Engineer: What surface of the target does the binder cover?

Analyst: The target is a DUF3173 domain-containing protein from Bacillales. The binder, an antibody Fv, covers its N-terminus, an adjoining helix, a basic stretch in the middle of the chain and a loop near the C-terminus. Structures and outcomes here all come from computer models, with nothing measured at the bench.

Engineer: The target sequence is: MRKITVEKTARILNDFNISFTEGAVKSLVQRQLLKTVPLEYEKRRNSKYNFAIPIKTLGDFLRDKGFTDDEIKNALPYGVEI

The starting Fv is: VH: EVQLVESGGGLVQPGGSLRLSCAASGFTFSDSYMHWVRQAPGKGLEWLGEIEVGDGDTDYADSVKGRFTISADTSKNTAYLQMNSLRAEDTAVYYCARALDDELSQALDYWGQGTLVTVSS VL: DIQMTQSPSSLSASVGDRVTITCRASQDIFDDLAWYQQKPGKAPKLLIYSASSLESGVPSRFSGSGSGTDFTLTISSLQPEDFATYYCQQDWHYPFTFGQGTKVEIK

In silico complex, binder last:
């Protein structure tokens, strides 16, 4: 299952005007509005964090915010329906 | 040591079919993403499709969608490219490749040596 | 589909030269960009992934930069073994398209 770094998640949410910072993404995680999976040290090549957000989780979050399937598809990795 | 070995290339007539194999070793094949990429003589690289080996999920380039099918057999650590309704423009060296094992990127860190498919009357 | 346009299509350079190759995406691909080196008769070899991350075993004279739509591969001091064709590839959205390639030749 593909996953997204905190840094890239912040960039994606910025395109939706939901969040503009990595700190805002962390707040969503702490509030349990975004579920996470571990990001192992060996796999943290371009991330400062030890966790990542599954693509499906971010897709579901955006759907709950009222975004259409096409908007979500275009905003996520792969460009396919989640 | 990661290794990918393609086989099954050869000469085939237009409208014919051919199945390519990609034998994998040195990594957990069932956790991997496997890709097929081709290169026509003297031309650039063309991405053809991908399989998430663990769940069998696939995606294809429009140029081959409906004609080519990617599959995998985890018991043999082998990915396959079934090519049907072949055309002259399908003449190329066909590569299989593995995506990085980080689940973050689909960059292709290991490639086979390629196998030549020639589609000619 | 996301189109990837490399510039230049070819270049001639001498050993020791600093070489830059650019890749432009037709839409924002964030940092989802890889660079490959291919020598005649050989499979491509991954150099850079995620725009700027150096693959293991690749010499440090190779570096990548850029984000969004504009990306650059730099060879800080060209070596004899670096004469090859270079390709970029985006892995943001299917299909994961390649650039048309840049051939680096001996001057």
């Amino acid at each position: 299952m593909r996953k997204i770094t905190v840094e890239k998640t912040a960039r994606i949410l910025n395109d939706f005007n939901i969040s503009f910072t990595e700190g805002a993404v962390k707040s969503l995680v702490q509030r349990q509005l975004l579920k996470t999976v571990p990001l192992e040290y060996e796999k943290r090549r371009n991330s400062k964090y030890n966790f990542a957000i599954p693509i499906k989780t971010l897709g579901d979050f955006l759907r709950d915010k009222g975004f259409t399937d096409d908007e979500i598809k275009n905003a996520l990795p792969y460009g396919v329906e989640i | 040591e990661v290794q990918l070995v393609e086989s099954g290339g050869g000469l085939v007539q237009p409208g014919g079919s051919l199945r390519l194999s990609c034998a994998a070793s040195g990594f957990t094949f069932s956790d991997s993403y496997m890709h097929w990429v081709r290169q026509a003589p003297g031309k650039g690289l063309e991405w053809l499709g991908e399989i998430e080996v663990g769940d069998g999920d696939t995606d294809y380039a429009d140029s081959v969608k409906g004609r080519f099918t990617i599959s995998a057999d985890t018991s043999k650590n082998t990915a396959y490219l079934q090519m049907n309704s072949l055309r002259a423009e399908d003449t190329a060296v066909y590569y299989c490749a593995r995506a990085l094992d980080d689940e973050l990127s689909q960059a292709l860190d290991y490639w086979g040596q390629g196998t030549l498919v020639t589609v000619s009357s | 589909d996301i189109q990837m346009t490399q510039s230049p299509s070819s270049l001639s350079a001498s050993v020791g030269d600093r070489v830059t190759i650019t890749c432009r995406a037709s839409q924002d691909i964030f940092d989802d960009l890889a660079w490959y080196q291919q020598k005649p008769g050989k499979a491509p070899k991954l150099l850079i992934y995620s725009a700027s991350s150096l693959e293991s075993g690749v010499p440090s004279r190779f570096s990548g930069s850029g984000s969004g739509t504009d990306f650059t591969l730099t060879i800080s001091s060209l070596q004899p073994e670096d004469f090859a064709t270079y390709y970029c590839q985006q892995d943001w959205h299917y299909p994961f398209t390649f650039g048309q390639g840049t051939k680096v030749e001996i001057k």

I number each chain sequentially, with H: for heavy, L: for light and no prefix for the target. What does H:D59->S/H:S105->I/L:F30->W do?

Analyst: It ranks about level with the start, which remains the current lead. L:F30 in CDR-L1 lies against R11 and I12, while the bulkier tryptophan keeps only R11. H:I105 gains contact with N46, and position H:59 has no lasting contact either way. Gains and losses may cancel.

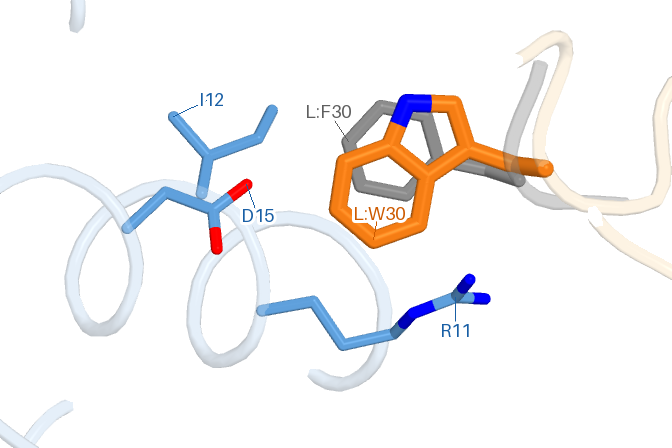
L:F30->W near R11, I12 and D15, with the old side chain in gray, the new one in orange and target residues in blue. Here and below, any dashes link polar atoms that lie close in one sampled model; only those that persist from model to model count as bonds in the text.

Engineer: What about L:Y94->D, in CDR-L3?

Analyst: That is predicted to destabilize the complex. The tyrosine rests against Y78 and V80 and forms a main-chain hydrogen bond with Y78. Aspartate still touches Y78 but loses the bond and V80. A short, charged side chain probably suits this nonpolar patch poorly.

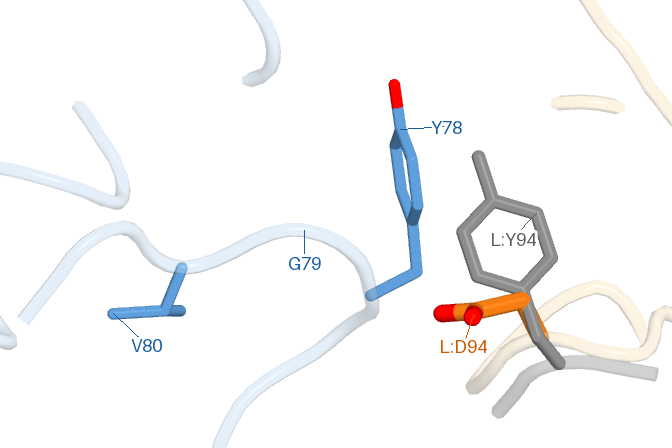
L:Y94->D with the target's Y78, G79 and V80.

Engineer: And L:W92->Y, in the same loop?

Analyst: The mutant ranks lower. Tryptophan spans I12, A75, L76 and P77. Tyrosine keeps P77 and the backbone bond to Y78, and adds a hydrogen bond to the A75 backbone, but gives up the remaining packing. The larger ring seems to matter more than that new bond.

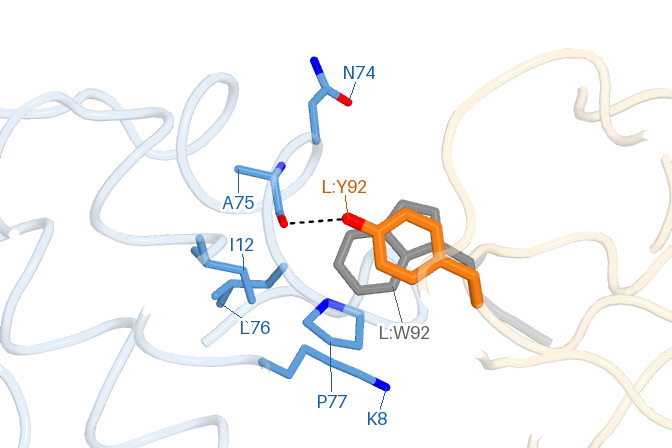
L:W92->Y among K8, I12 and N74 through P77.

Engineer: How does L:D32->E/L:W92->E/L:F96->V fare?

Analyst: The predicted effect is strongly negative. The substitutions alter a salt bridge to K8, the tryptophan's broad packing and a ring against Y78. The mutant has no reliable modelled placement, so its contacts are unknown. Losing aromatic surface is a plausible cause, but no single substitution can be blamed.

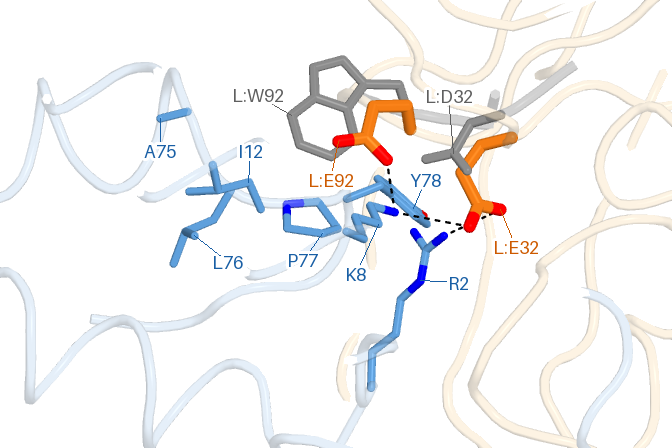
L:W92->E and L:D32->E near R2, K8, I12 and A75 through Y78.

Engineer: What happens with H:L104->M, in CDR-H3?

Analyst: The ranking is essentially unchanged. Leucine contacts K3 and T5. The flexible methionine keeps K3, trades T5 for I4, L39 and R45, and bonds to Y78 through its backbone, while L:Y49 loses its hydrogen bond to R45. Touching more residues brings no predicted advantage here.

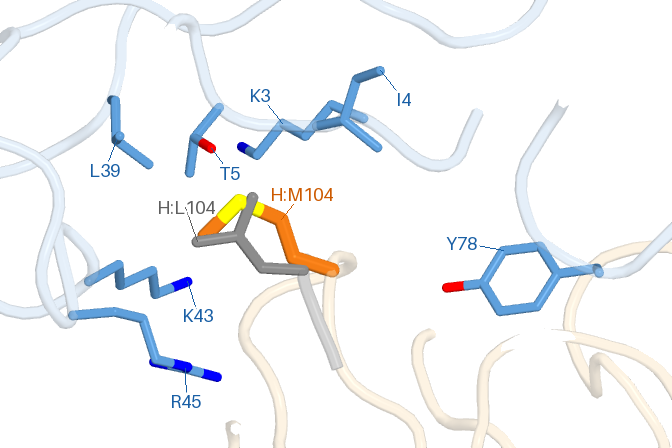
H:L104->M with K3, I4, T5, L39, K43, R45 and Y78.

Engineer: And L:F30->Y/L:Y49->G/L:Y94->I?

Analyst: The predicted effect is neutral. L:Y30 keeps R11 and I12, reaches K8 and hydrogen-bonds to D15. Glycine at framework position L:49 abandons R45. L:I94 loses V80 but, unlike aspartate, preserves the backbone bond to Y78. The gains on the helix may offset the losses.

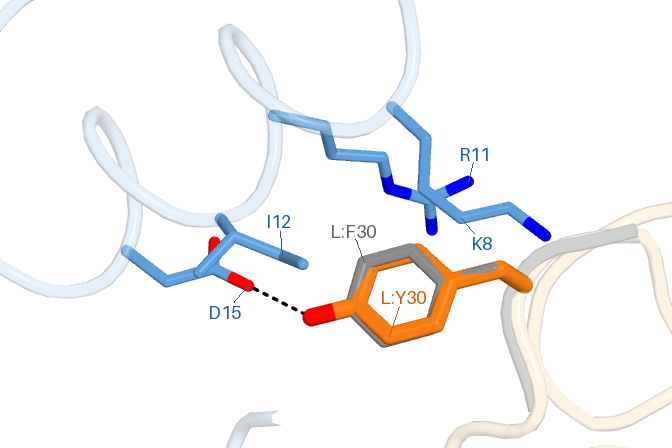
L:F30->Y beside K8, R11, I12 and D15.

Engineer: What does H:Y33->H do in CDR-H1?

Analyst: It is expected to help, and this mutant becomes the current lead. The tyrosine leans on R2, whereas histidine makes no persistent target contact. The contacts do not explain the gain.

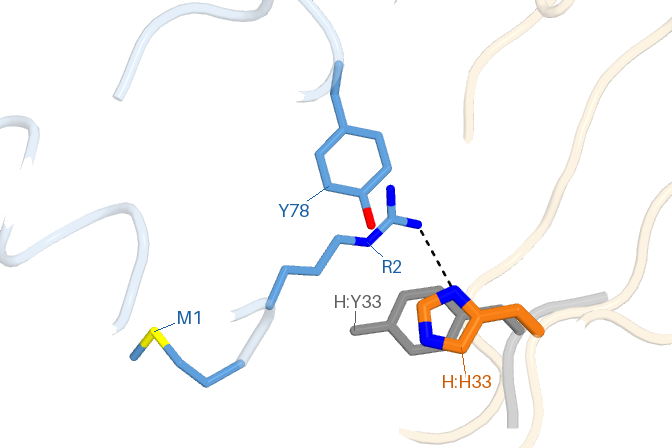
H:Y33->H near M1, R2 and Y78.

Engineer: On that background, what about H:L104->I/L:Y49->E/L:S50->T?

Analyst: This ranks higher, and all three are carried forward. L:E49 keeps the tyrosine's contact with R45 and adds a salt bridge, a natural match for this basic stretch. L:T50 in CDR-L2 retains the serine's hydrogen bond to N46 and adds one from its backbone. H:I104 keeps K3, T5 and L39, exchanging I4 for R45. This mutant alone cannot apportion the credit.

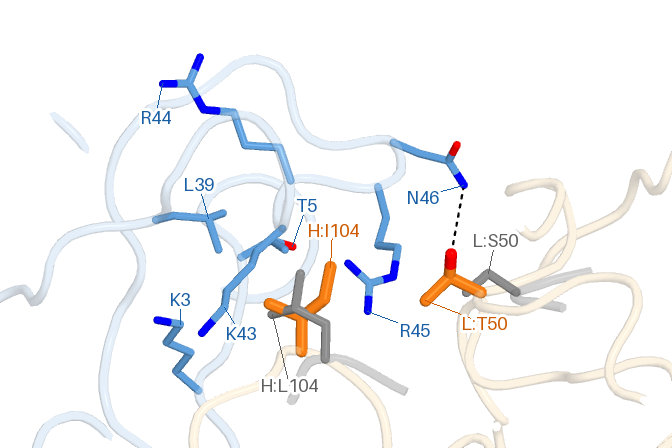
H:L104->I and L:S50->T with K3, T5, L39 and K43 through N46.

Engineer: What if only L:E49->Y is made, restoring the tyrosine?

Analyst: That is predicted to destabilize the complex sharply. Tyrosine still touches R45 but cannot form the salt bridge. The binder shifts, and CDR-H3 loses bonds to M1 and K3. This isolates the glutamate as important in the current lead, perhaps by holding the binder in position. Earlier designs tolerate tyrosine or glycine, so the effect probably depends on context.

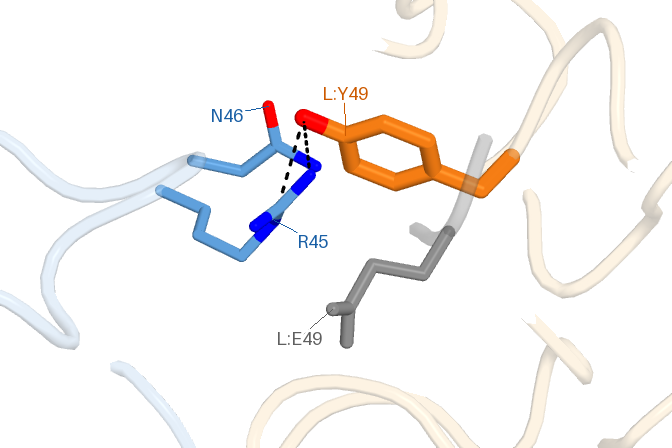
L:E49->Y beside R45 and N46.

Engineer: How about H:E52->Q/H:Q106->E?

Analyst: The pair is predicted to stabilize the complex and joins the current lead. H:Q52 in CDR-H2 keeps the glutamate's bond to the M1 backbone, now also nestling against M1 and hydrogen-bonding to Y78. H:E106 in CDR-H3 keeps its contact with Y78, adds a hydrogen bond to it and lies against R2. Moving the negative charge beside that arginine may help, though neither substitution is tested alone.

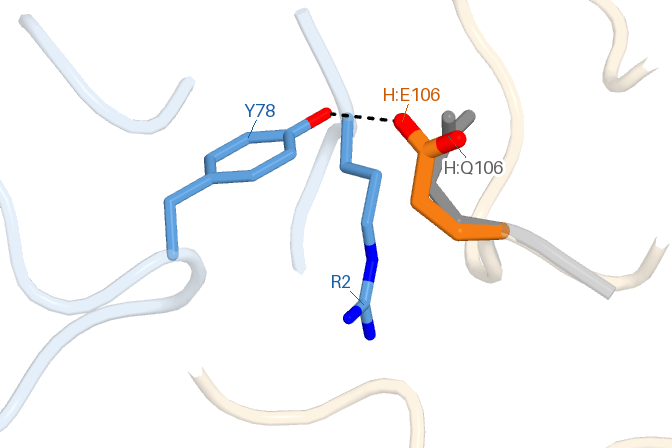
H:Q106->E with R2 and Y78.

Engineer: What comes of H:E103->P/H:I104->L?

Analyst: It ranks lower. In the current lead, H:E103 forms salt bridges with K43 and R45. Proline loses them, although the backbone bond to K3 survives. Leucine keeps the isoleucine's contacts and adds I4. H:D102 turns toward K43 and R45, and the loop loses its bonds to M1. The missing glutamate is the likelier cause, but it is not isolated.

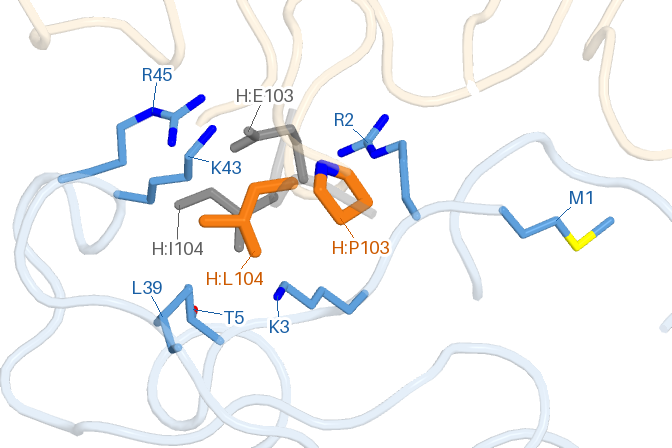
H:I104->L and H:E103->P near M1, R2, K3, T5, L39, K43 and R45.

Engineer: And H:E50->K/H:D59->S/H:I104->M?

Analyst: This combination is expected to hurt. In CDR-H2, position H:50 only grazes Y78 with either residue, and serine at H:59 loses a faint contact with V80. Methionine lets go of T5. Elsewhere, H:Q52 loses its bond to Y78, and H:D101 and H:D102 lose theirs to M1. Methionine is neutral in an earlier design, so I suspect the charge reversal facing a basic target, without proof.

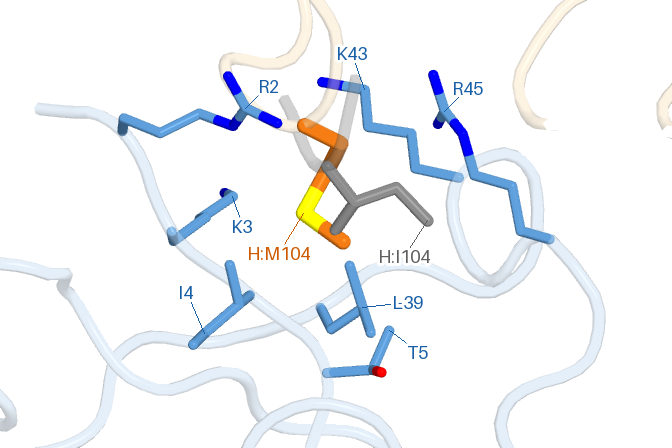
H:I104->M with R2 through T5, L39, K43 and R45.

Engineer: What is the effect of H:E103->S/H:E106->R/L:H93->N?

Analyst: It ranks far lower. Serine removes the acid facing K43 and R45, and arginine puts a positive charge where glutamate meets R2. Asparagine replaces a histidine that bonds to the N74 and L76 backbones and lies along P77 to G79. Charge mismatch is plausible, but the predicted arrangement is too uncertain to show new contacts.

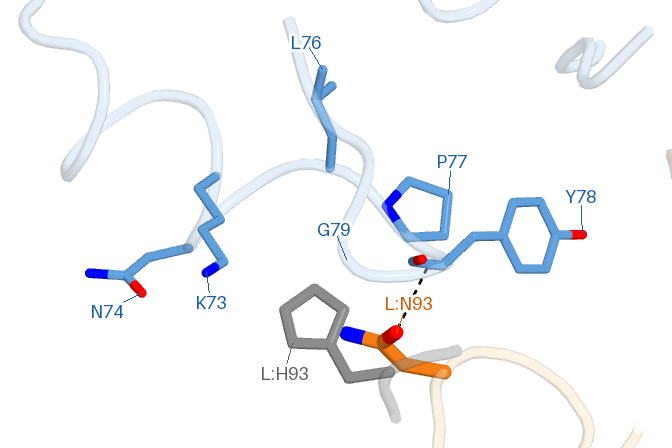
L:H93->N near K73, N74 and L76 through G79.

Engineer: What about H:H33->A/H:E103->D?

Analyst: The predicted effect is negative. Alanine loses the histidine's slight contact with M1 and Y78. Aspartate keeps the charge and the backbone bond to K3, yet no longer pairs with K43 or R45. As with proline, H:D102 moves toward those residues and loses its bond to M1. Glutamate's reach may matter, though the alanine could contribute too.

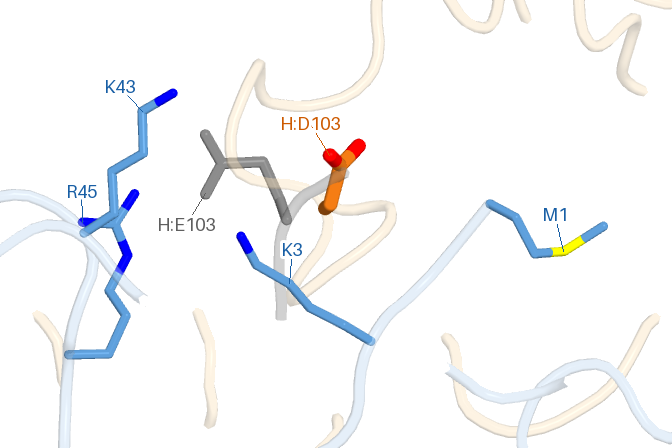
H:E103->D with M1, K3, K43 and R45.

Engineer: And H:D101->M by itself?

Analyst: That is expected to hurt. The aspartate accepts a hydrogen bond from the M1 backbone, while methionine finds no stable partner. Neighboring H:D102 again leaves M1, along with its backbone bond and packing at K3, for K43 and R45. The aspartate appears to hold the loop along the N-terminus.

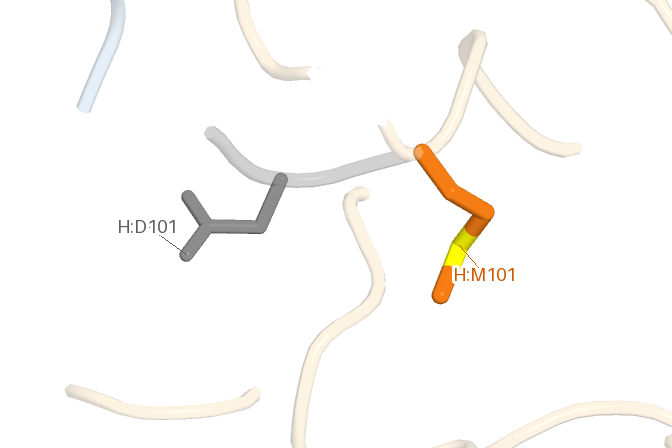
H:D101->M, with the old binder laid onto the new pose and no target residue close enough to draw.

Engineer: Which design is best overall?

Analyst: The one carrying H:Y33->H/H:E52->Q/H:L104->I/H:Q106->E/L:Y49->E/L:S50->T. It ranks far above the start, and its interface is modelled with confidence.

Its sequence is: VH: EVQLVESGGGLVQPGGSLRLSCAASGFTFSDSHMHWVRQAPGKGLEWLGEIQVGDGDTDYADSVKGRFTISADTSKNTAYLQMNSLRAEDTAVYYCARALDDEISEALDYWGQGTLVTVSS VL: DIQMTQSPSSLSASVGDRVTITCRASQDIFDDLAWYQQKPGKAPKLLIETASSLESGVPSRFSGSGSGTDFTLTISSLQPEDFATYYCQQDWHYPFTFGQGTKVEIK

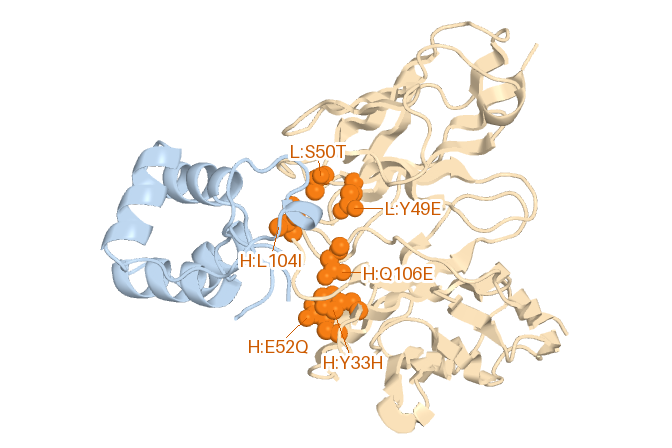
The whole final complex, with the target in pale blue, the binder in pale orange and side chains that differ from the start as orange spheres.

Engineer: So what does this target want from a binder?

Analyst: The predictions favor acids against its basic surface and aromatic rings against its C-terminal loop. The clearest cases among the acids are glutamate at L:49 for R45 and aspartate at H:101 for the M1 backbone. With less direct evidence, they favor H:D102 along M1 and K3, a long acid at H:103 for K43 and R45, and H:Q52 with H:E106 around Y78. L:D28, L:D31 and L:D32 pair with the helix's R11 and K8.

For packing, they favor tryptophan at L:92 over A75 to P77, a sizeable uncharged residue at L:94 and an aliphatic one at H:104, with L:H93 and L:F96 retained beside Y78. Histidine beats tyrosine at H:33, for reasons the contacts leave open.

They argue against shrinking L:W92, putting aspartate at L:94, removing the acids that face R45 or the N-terminus and, more tentatively, adding positive charge near this already basic face.